The target was an esterase/lipase family protein from Mycetocola.

Target sequence: MNILGRFSVLVRDTGLMIGLHLRAPFQRFPRRYRHGDADKPIILLLPGVYETWAFLEPIAELLHRSGYRISIVRGLGYNLLPIIDTAGRLARALRRAPAPRAGRIIVAHSKGGLIGKQLMVTDGPELRILGVVAIATPFAGSRYARYILDPSLRAFLPTNSTIVGLGRQAEVNASIVSIFGPWDPHVSEGSELPGAHNVRAETSGHFRILRAPETAPLALDAVEMLHGAEPPGETGSPNPRQLTLEAKSPTLPARLGAASPTLEQAP

Starting nanobody, numbered sequentially along the chain: QVQLQESGGGLVQAGGSLRLSCKASGITSSIRFTTWYRQAPGKERELVALIYSDGTTYTVDSVKGRFTISRDNVQNTVYLEMNNLKPEDTAVYYCNARDKGTFTQYWGQGTQVTVSS

Folding the sequences together gives this model.
């Protein structure tokens, strides 16, 4: 793709990003997402920096129509805290209720994929996290962070201790599906993750990929692959698919009710 | 393995119509969706229309109402009906299929569509 093509992508990606931010305050998490097939994992949405669940809306909608319950954790702000701190808050919030017997699958954009990986490393088995579907995630950081003054974005430097430390945690990568386009103007190092399931989409742009018509079905197929796979860290364990087929989980609501804020670190 | 063969391109005057065909051979039961892309000289390849395995379709706004994607499961063929063609629709049109289990992409060779004013 030439310089003019990249400029066109950058303009269109920025325009979409602005539009998503303008719409996000007016998009309410649907109560209907609390309901779904109890034999399927609960999908936990993890958006990126300055984002809300609404950035993942088309993907969440397809997953819900496919029988999955959808959940979020409120109170993480705009994901501005360091990855380790955010994962710790997320873990504490999720512990307030029993883990669903069918497990959880994280579906994430950008920084959300790094938070999801961190959570898998530290709390995956306890929280019954089967894997992460990560979209446009900077697993190796981004050199563009060196030119940014915002401390939350500077944390993505490839030399950042959290980025480097997560890079060393390759064991969980087999339970990660990384979905990314040909060019991401925000992720200089790309989103390919060694040992993960790397899925190349055809739409360039950090935010444009979230609205590409191929992305939601790719995410659905990724979720279904992870549902059928053995969870990380369970060496010699039975096929997780067999374990989850017989579970009847009391589930967290797909949308946490405002009248029962049992997950205070998370909305 | 899946092989895709496009046909139905050609030269047409503005306002005219063409029907593109994408015939799939091989093991097609694992295909999650089939997509028509187009690429004009000096431009990026862009998605035009997509059809999922369950028959649901998507068409980009720039061609919505003019282009229709459909599938014949007996012939393993995906069609792109293009009506009210405009010079800006001039491009090479590519068929793409995405495998559900492996995420493998299969590409056709492309078919030229030229719309004269």
């Amino acid at each position: 793709m030439n310089i003019l093509g990249r400029f066109s992508v950058l303009v269109r990606d920025t325009g979409l990003m602005i539009g998503l931010h303008l719409r996000a305050p007016f998009q309410r998490f649907p109560r209907r997402y609390r309901h779904g097939d109890a034999d399927k994992p609960i999908i936990l949405l993890l958006p990126g920096v300055y984002e809300t669940w609404a950035f993942l809306e088309p993907i969440a909608e397809l997953l819900h129509r496919s029988g999955y319950r959808i959940s979020i954790v409120r109170g993480l702000g705009y994901n501005l805290l360091p990855i380790i701190d955010t994962a710790g808050r997320l873990a504490r919030a999720l512990r307030r209720a029993p883990a669903p017997r069918a497990g959880r699958i994280i579906v994430a954009h950008s920084k959300g994929g790094l938070i999801g990986k961190q959570l898998m490393v530290t709390d995956g088995p306890e929280l019954r996290i089967l894997g992460v579907v990560a979209i446009a995630t900077p697993f190796a950081g981004s050199r563009y962070a060196r030119y940014i003054l915002d401390p939350s974005l500077r944390a993505f430097l490839p030399t950042n201790s959290t980025i480097v430390g997560l890079g060393r945690q390759a064991e969980v990568n087999a339970s990660i599906v990384s979905i990314f386009g040909p060019w991401d103007p925000h992720v200089s190092e790309g989103s390919e993750l060694p040992g993960a399931h790397n899925v190349r989409a055809e739409t360039s742009g950090h935010f444009r990929i979230l609205r590409a018509p191929e992305t939601a079905p790719l995410a659905l197929d990724a979720v279904e692959m992870l549902h059928g796979a053995e969870p990380p860290g369970e060496t010699g364990s039975p096929n997780p698919r067999q374990l989850t087929l017989e579970a009847k989980s009391p589930t967290l609501p797909a949308r946490l009710g405002a009248a029962s804020p049992t997950l205070e670190q998370a909305p | 393995q899946v092989q895709l063969q496009e046909s139905g391109g050609g030269l047409v005057q503005a306002g005219g119509s063409l029907r593109l065909s994408c015939k799939a051979s091989g093991i097609t039961s694992s295909i999650r969706f089939t997509t028509w892309y187009r690429q004009a000289p000096g431009k990026e390849r862009e998605l035009v229309a997509l059809i999922y395995s369950d028959g649901t379709t998507y068409t980009v706004d720039s061609v919505k109402g003019r282009f229709t994607i459909s599938r014949d499961n007996v012939q393993n063929t995906v069609y792109l009906e293009m009506n009210n063609l405009k010079p800006e629709d001039t491009a090479v049109y590519y068929c793409n299929a995405r495998d559900k289990g492996t995420f493998t992409q299969y590409w056709g060779q492309g078919t030229q569509v030229t719309v004269s004013s």

All structures and effects on binding described here were predicted computationally, not measured.

The first candidate, K100R with F103S in CDR3, was predicted to bind about as well as the starting design. K100 had rested against target D221, and F103 against target V199, L218, D221, A222 and M225. In a different pose, R100 had no stable partner and S103 hydrogen-bonded to the backbone of target N198, so the tie said little about the original site. The starting design remained the incumbent.

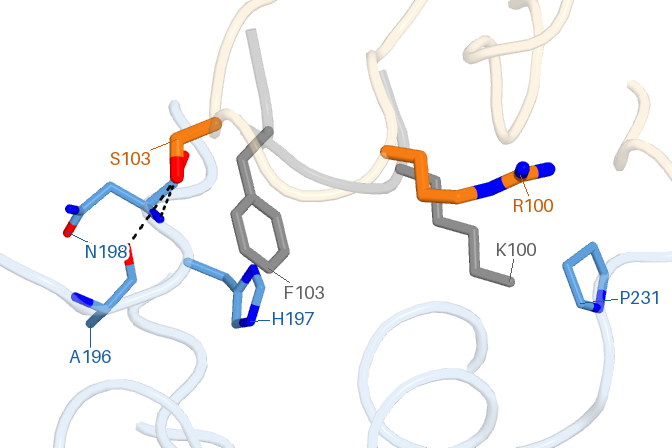
F103S and K100R near target H197, N198 and P231, with the old binder laid onto the new pose, old side chains gray, new ones orange and target residues blue. These views use one predicted model apiece and draw its polar contacts as dashes; the description keeps to bonds found in a majority of the models.

Y58L in CDR2 with R98N in CDR3 also left the prediction essentially unchanged and was not kept. R98 had bonded to the target's R200 backbone and E214 carboxylate, whereas N98 only grazed target L218. The pose shifted, and L58 traded target P213 for P217, L243 and L245, which perhaps compensated.

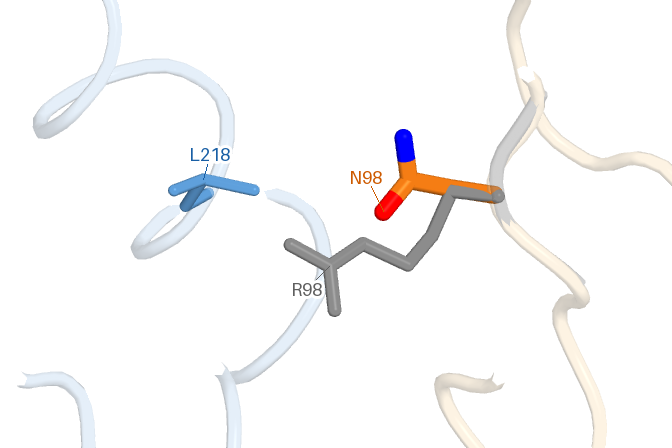
R98N beside target L218, with the old binder laid onto the new pose.

Y52I in CDR2 with G101I in CDR3 was expected to help and became the incumbent. Y52 had hydrogen-bonded to the target's P213 backbone and touched P217. I52 gave up that bond but lay against target L62 and P217, a good match for an aliphatic side chain. Nearby, binder D54 gained a salt bridge and T56 a hydrogen bond to target R65, possibly because the smaller residue let CDR2 settle closer. I101 only brushed target M225, though neither mutation was tested alone.

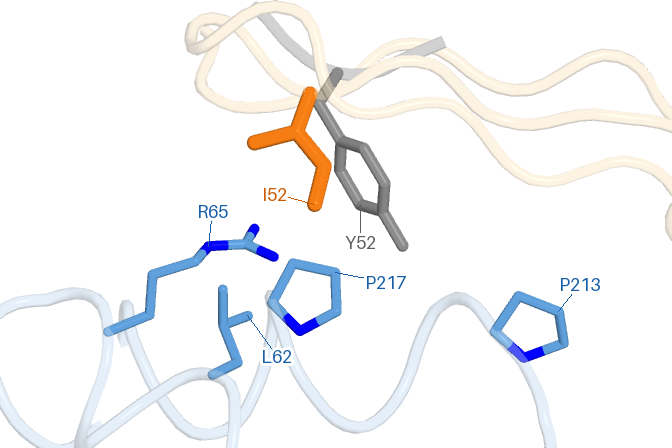
Y52I among target L62, R65, P213 and P217.

The calculation strongly disfavored R32F in CDR1 with F103I. R32 had formed salt bridges with target D221 and E224; phenylalanine kept the contact with target L220 and D221 but could not pair with their acidic surroundings. I103 stayed in its hydrophobic patch but lost target L218, and both CDR2 bonds to target R65 disappeared.

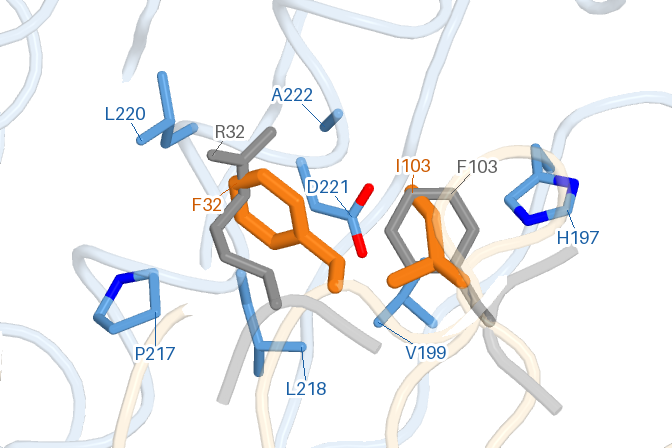
F103I and R32F near target V199, L218, L220 and D221.

R32Y with I52F was predicted to bind much more weakly. No reliable pose emerged, so there were no new contacts to read. Removing the charge that paired with target D221 and returning a ring to the space beside target P217 were both plausible causes.

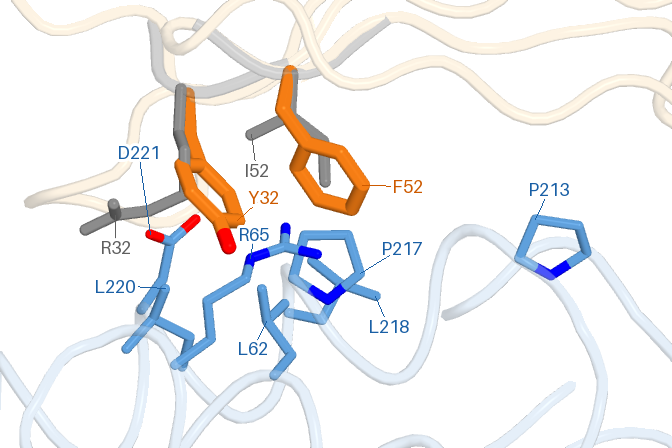
R32Y and I52F near target L62, P217 and D221, with the variant laid onto the earlier design's pose.

Y58R with Q105K in CDR3 was expected to hurt. K105 turned a hydrogen bond with target E202 into a salt bridge and also reached the target's R200 backbone. R58 still touched target P213, but it brought positive charge close to target R65, and binder D54 lost its salt bridge there. Repulsion may have outweighed the added bonds.

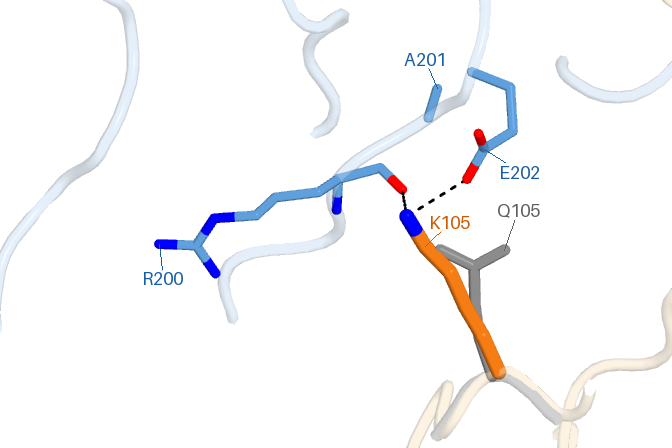
Q105K beside target R200, A201 and E202.

L50F with D54N, both in CDR2, was disfavored. L50 had touched target P213 and E214, while the bulkier F50 reached only P213. The neutral N54 no longer engaged target R65, and binder T56 let go of it too, suggesting that the aspartate's charge helped hold the loop in place.

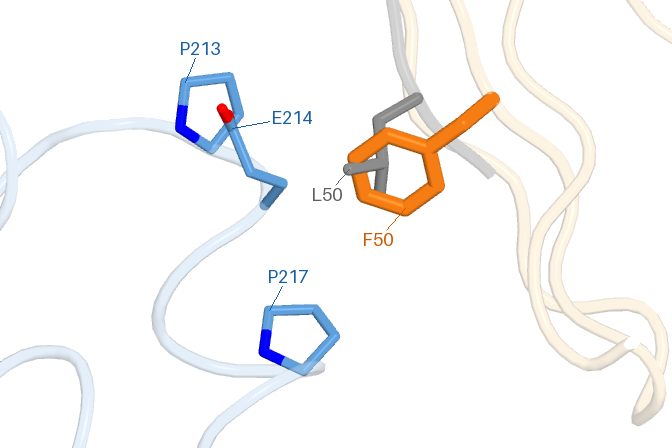
L50F beside target P213, E214 and P217.

For I52Y with Y58F, predicted binding fell sharply. F58 kept the contact with target P213, but the restored Y52 hardly reached target P217 and lost L62. The pose shifted and both bonds to target R65 broke. As with I52F, a ring seemed a poor fit here.

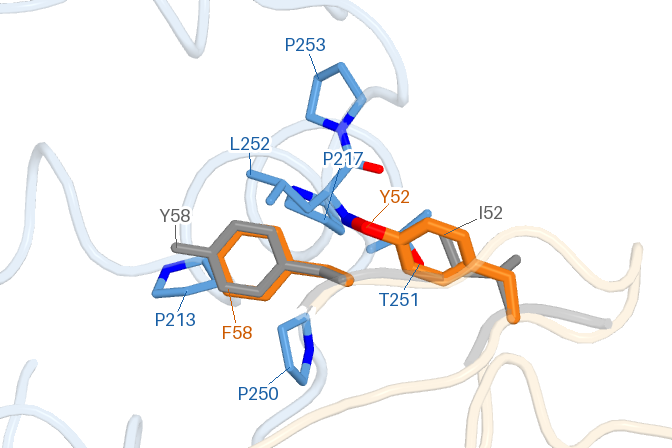
I52Y and Y58F near target P213, P217 and P250 to P253, with the old binder laid onto the new pose.

D54S with F103E was expected to hurt badly. The complex could not be placed with confidence. Serine removed the charge facing target R65, and glutamate would have put an acid into a largely nonpolar patch beside target D221; either could have been responsible.

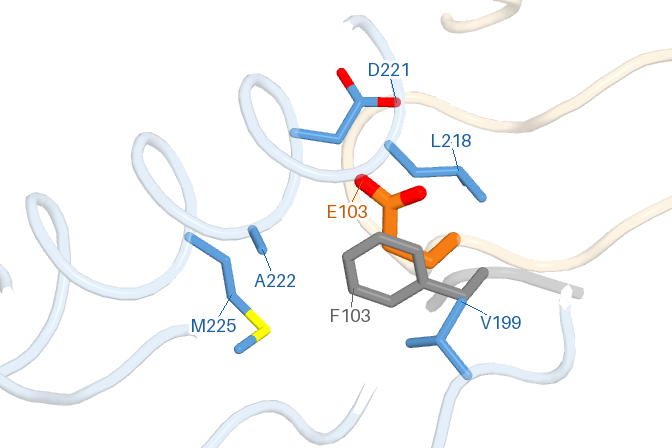
F103E near target V199, L218, D221 and M225, with the variant laid onto the earlier design's pose.

F33S in CDR1 with F103L was predicted to bind more weakly. F33 had covered target E214, P217 and L218, and the small, polar serine held none of them. L103 met target H197, V199, D221, A222 and M225 but also missed L218. Losing both rings probably left that target leucine less well buried.

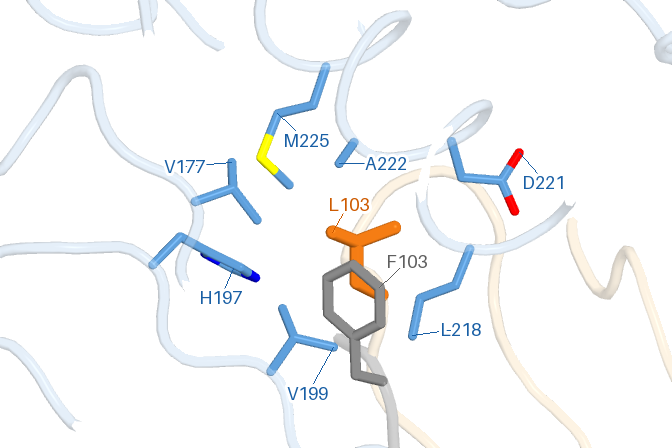
F103L among target H197, V199, L218, A222 and M225.

D54L with Q105R was heavily disfavored. R105 formed a salt bridge with target E202, but L54 abandoned target R65 and merely skimmed S66. In the shifted pose, binder T56 also lost target R65, and binder R98 lost target E214. Again, a positive residue at 105 did not rescue a candidate lacking the D54 salt bridge.

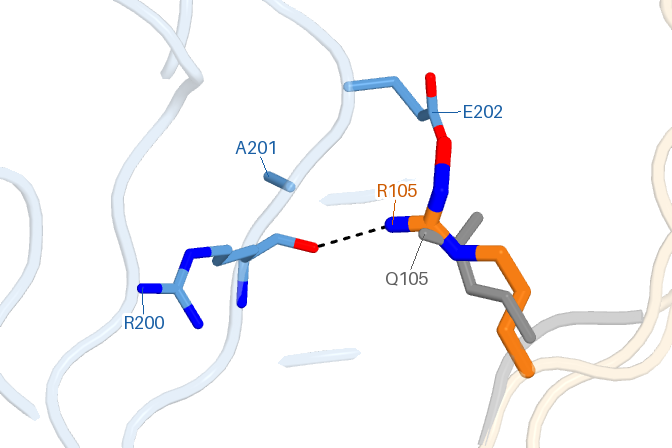
Q105R beside target R200, A201 and E202.

Much weaker binding was predicted for R32I with D54N. I32 scarcely touched target D221, and N54 made only glancing contact with target S66 and L220. The pose moved and binder R98 parted from target E214, consistent with the two replaced charges having helped to orient the nanobody.

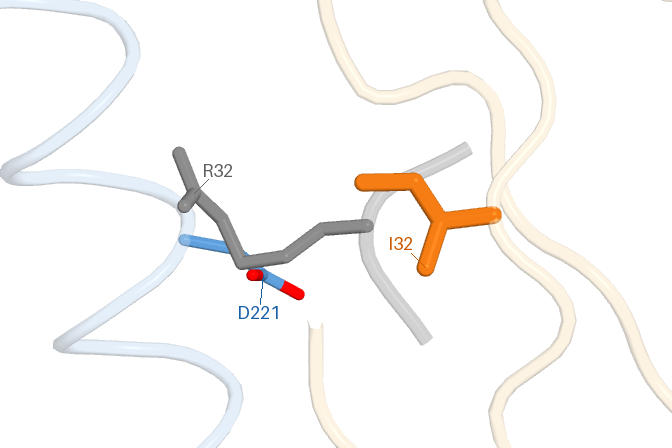
R32I beside target D221, with the old binder laid onto the new pose.

F33I with R98Y was expected to hurt substantially. I33 retained target P217 and L218 but not E214. Y98 lay against target V199 and L218 without arginine's bonds to target R200 and E214. Nonpolar contact apparently did not replace those bonds, and CDR2 also released target R65.

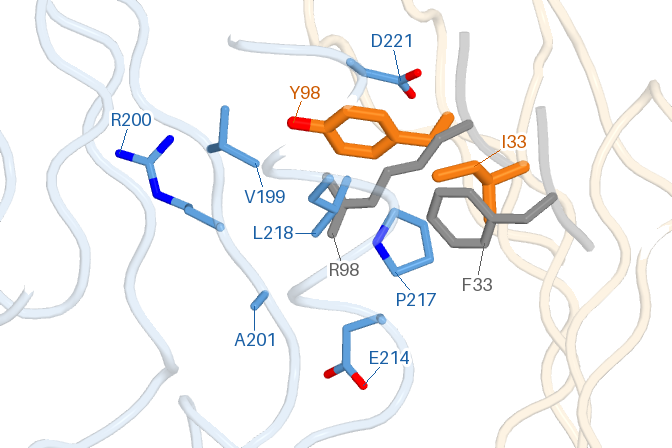
R98Y and F33I near target V199, R200, E214 and L218.

The calculation came out strongly against Y58L with F103L. L58 still touched target P213, while L103 again lost target L218 and reached toward V177 and M225. The pose shifted, separating binder F33 and L50 from target E214 and I52 from target P217. Since Y58L had appeared in an earlier tie and F103L in a milder loss, the size of this drop was hard to assign.

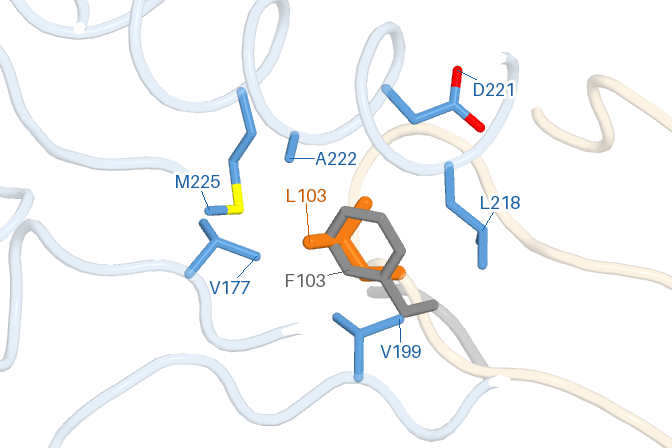
F103L among target V177, V199, L218 and M225.

R32Y with R98Y was predicted to weaken binding. In a shifted pose, Y32 hydrogen-bonded to target E224 and Y98 to target D221, but both arginines' salt bridges were gone. Neutral hydroxyls seemed only partial substitutes on this acidic surface.

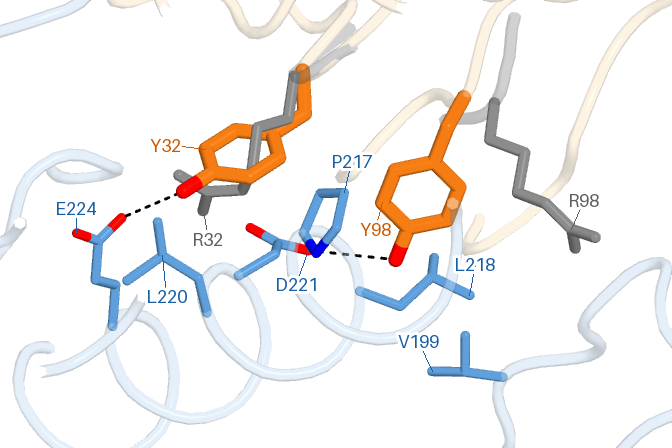
R98Y and R32Y near target V199, L218, D221 and E224, with the old binder laid onto the new pose.

S30R in CDR1 with D99L in CDR3 was favored and became the incumbent. Neither original residue had held a lasting contact. R30 now reached target P232, and L99 lightly touched target D221. Binder K100 moved from target D221 to P232, while I101 settled against target E224 and formed a backbone hydrogen bond to D221. Removing an acid and adding a base near these carboxylates may have let CDR3 approach, although the two contributions could not be separated.

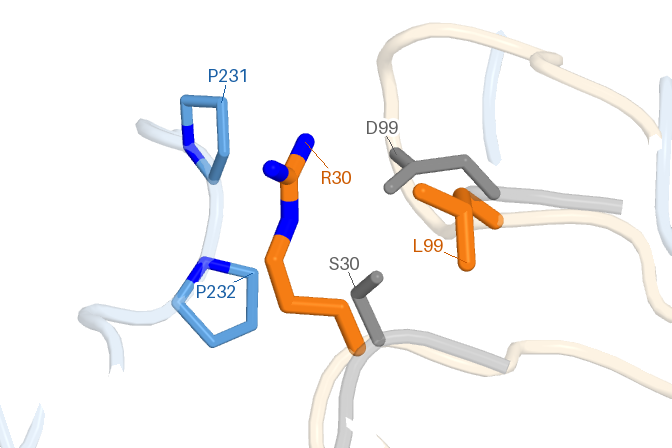
S30R and D99L near target P231 and P232.

I52L with Y58H made no appreciable difference to predicted binding, and the incumbent stayed. L52 kept isoleucine's contact with target P217 and also touched L62, while H58 replaced tyrosine against target P213. Both positions appeared to tolerate a similar side chain.

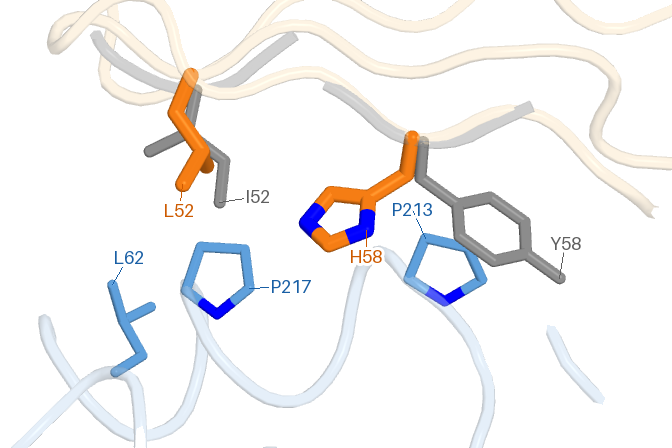
I52L and Y58H beside target L62, P213 and P217.

The best design carried S30R, Y52I, D99L and G101I. It was predicted to bind much more tightly than the starting nanobody, with a confidently modelled interface.

Final sequence: QVQLQESGGGLVQAGGSLRLSCKASGITSRIRFTTWYRQAPGKERELVALIISDGTTYTVDSVKGRFTISRDNVQNTVYLEMNNLKPEDTAVYYCNARLKITFTQYWGQGTQVTVSS

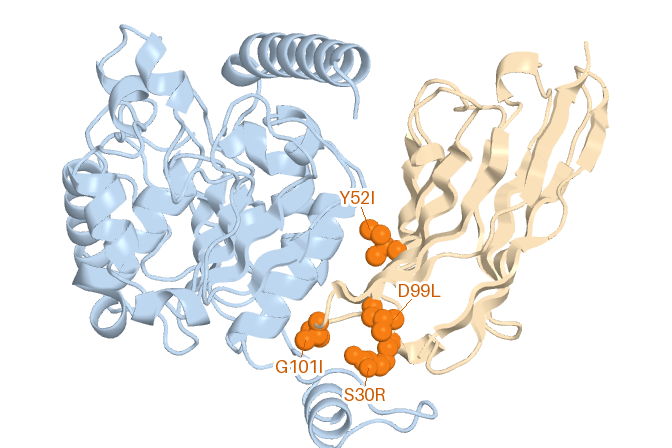
The whole final complex, with the target pale blue, the binder pale orange and side chains that differ from the start as orange spheres.

The predictions favored a binder that covered the target's nonpolar patches and paired with the charges around them. Binder F33 lay over target P217 and L218, F103 over target V199, L218 and A222, and L50 and a ring at 58 against target P213. Position 52 suited isoleucine or leucine beside target P217. The preferred charges were binder R32 at target D221, R98 at target E214, and D54, supported by T56, at target R65, with the neutral Q105 sufficient at target E202. The favored combination of R30, L99 and I101 extended the interface toward target E224, M225, P231 and P232.

Because mutations came in pairs, the cautions were inferences. Within this pose, the predictions argued against removing those charges, putting a ring at 52 or a positive residue near target R65, and replacing either phenylalanine with a smaller or acidic residue. The early ties involving F103S and R98N came with altered poses, so they did not show that those positions were dispensable in this one.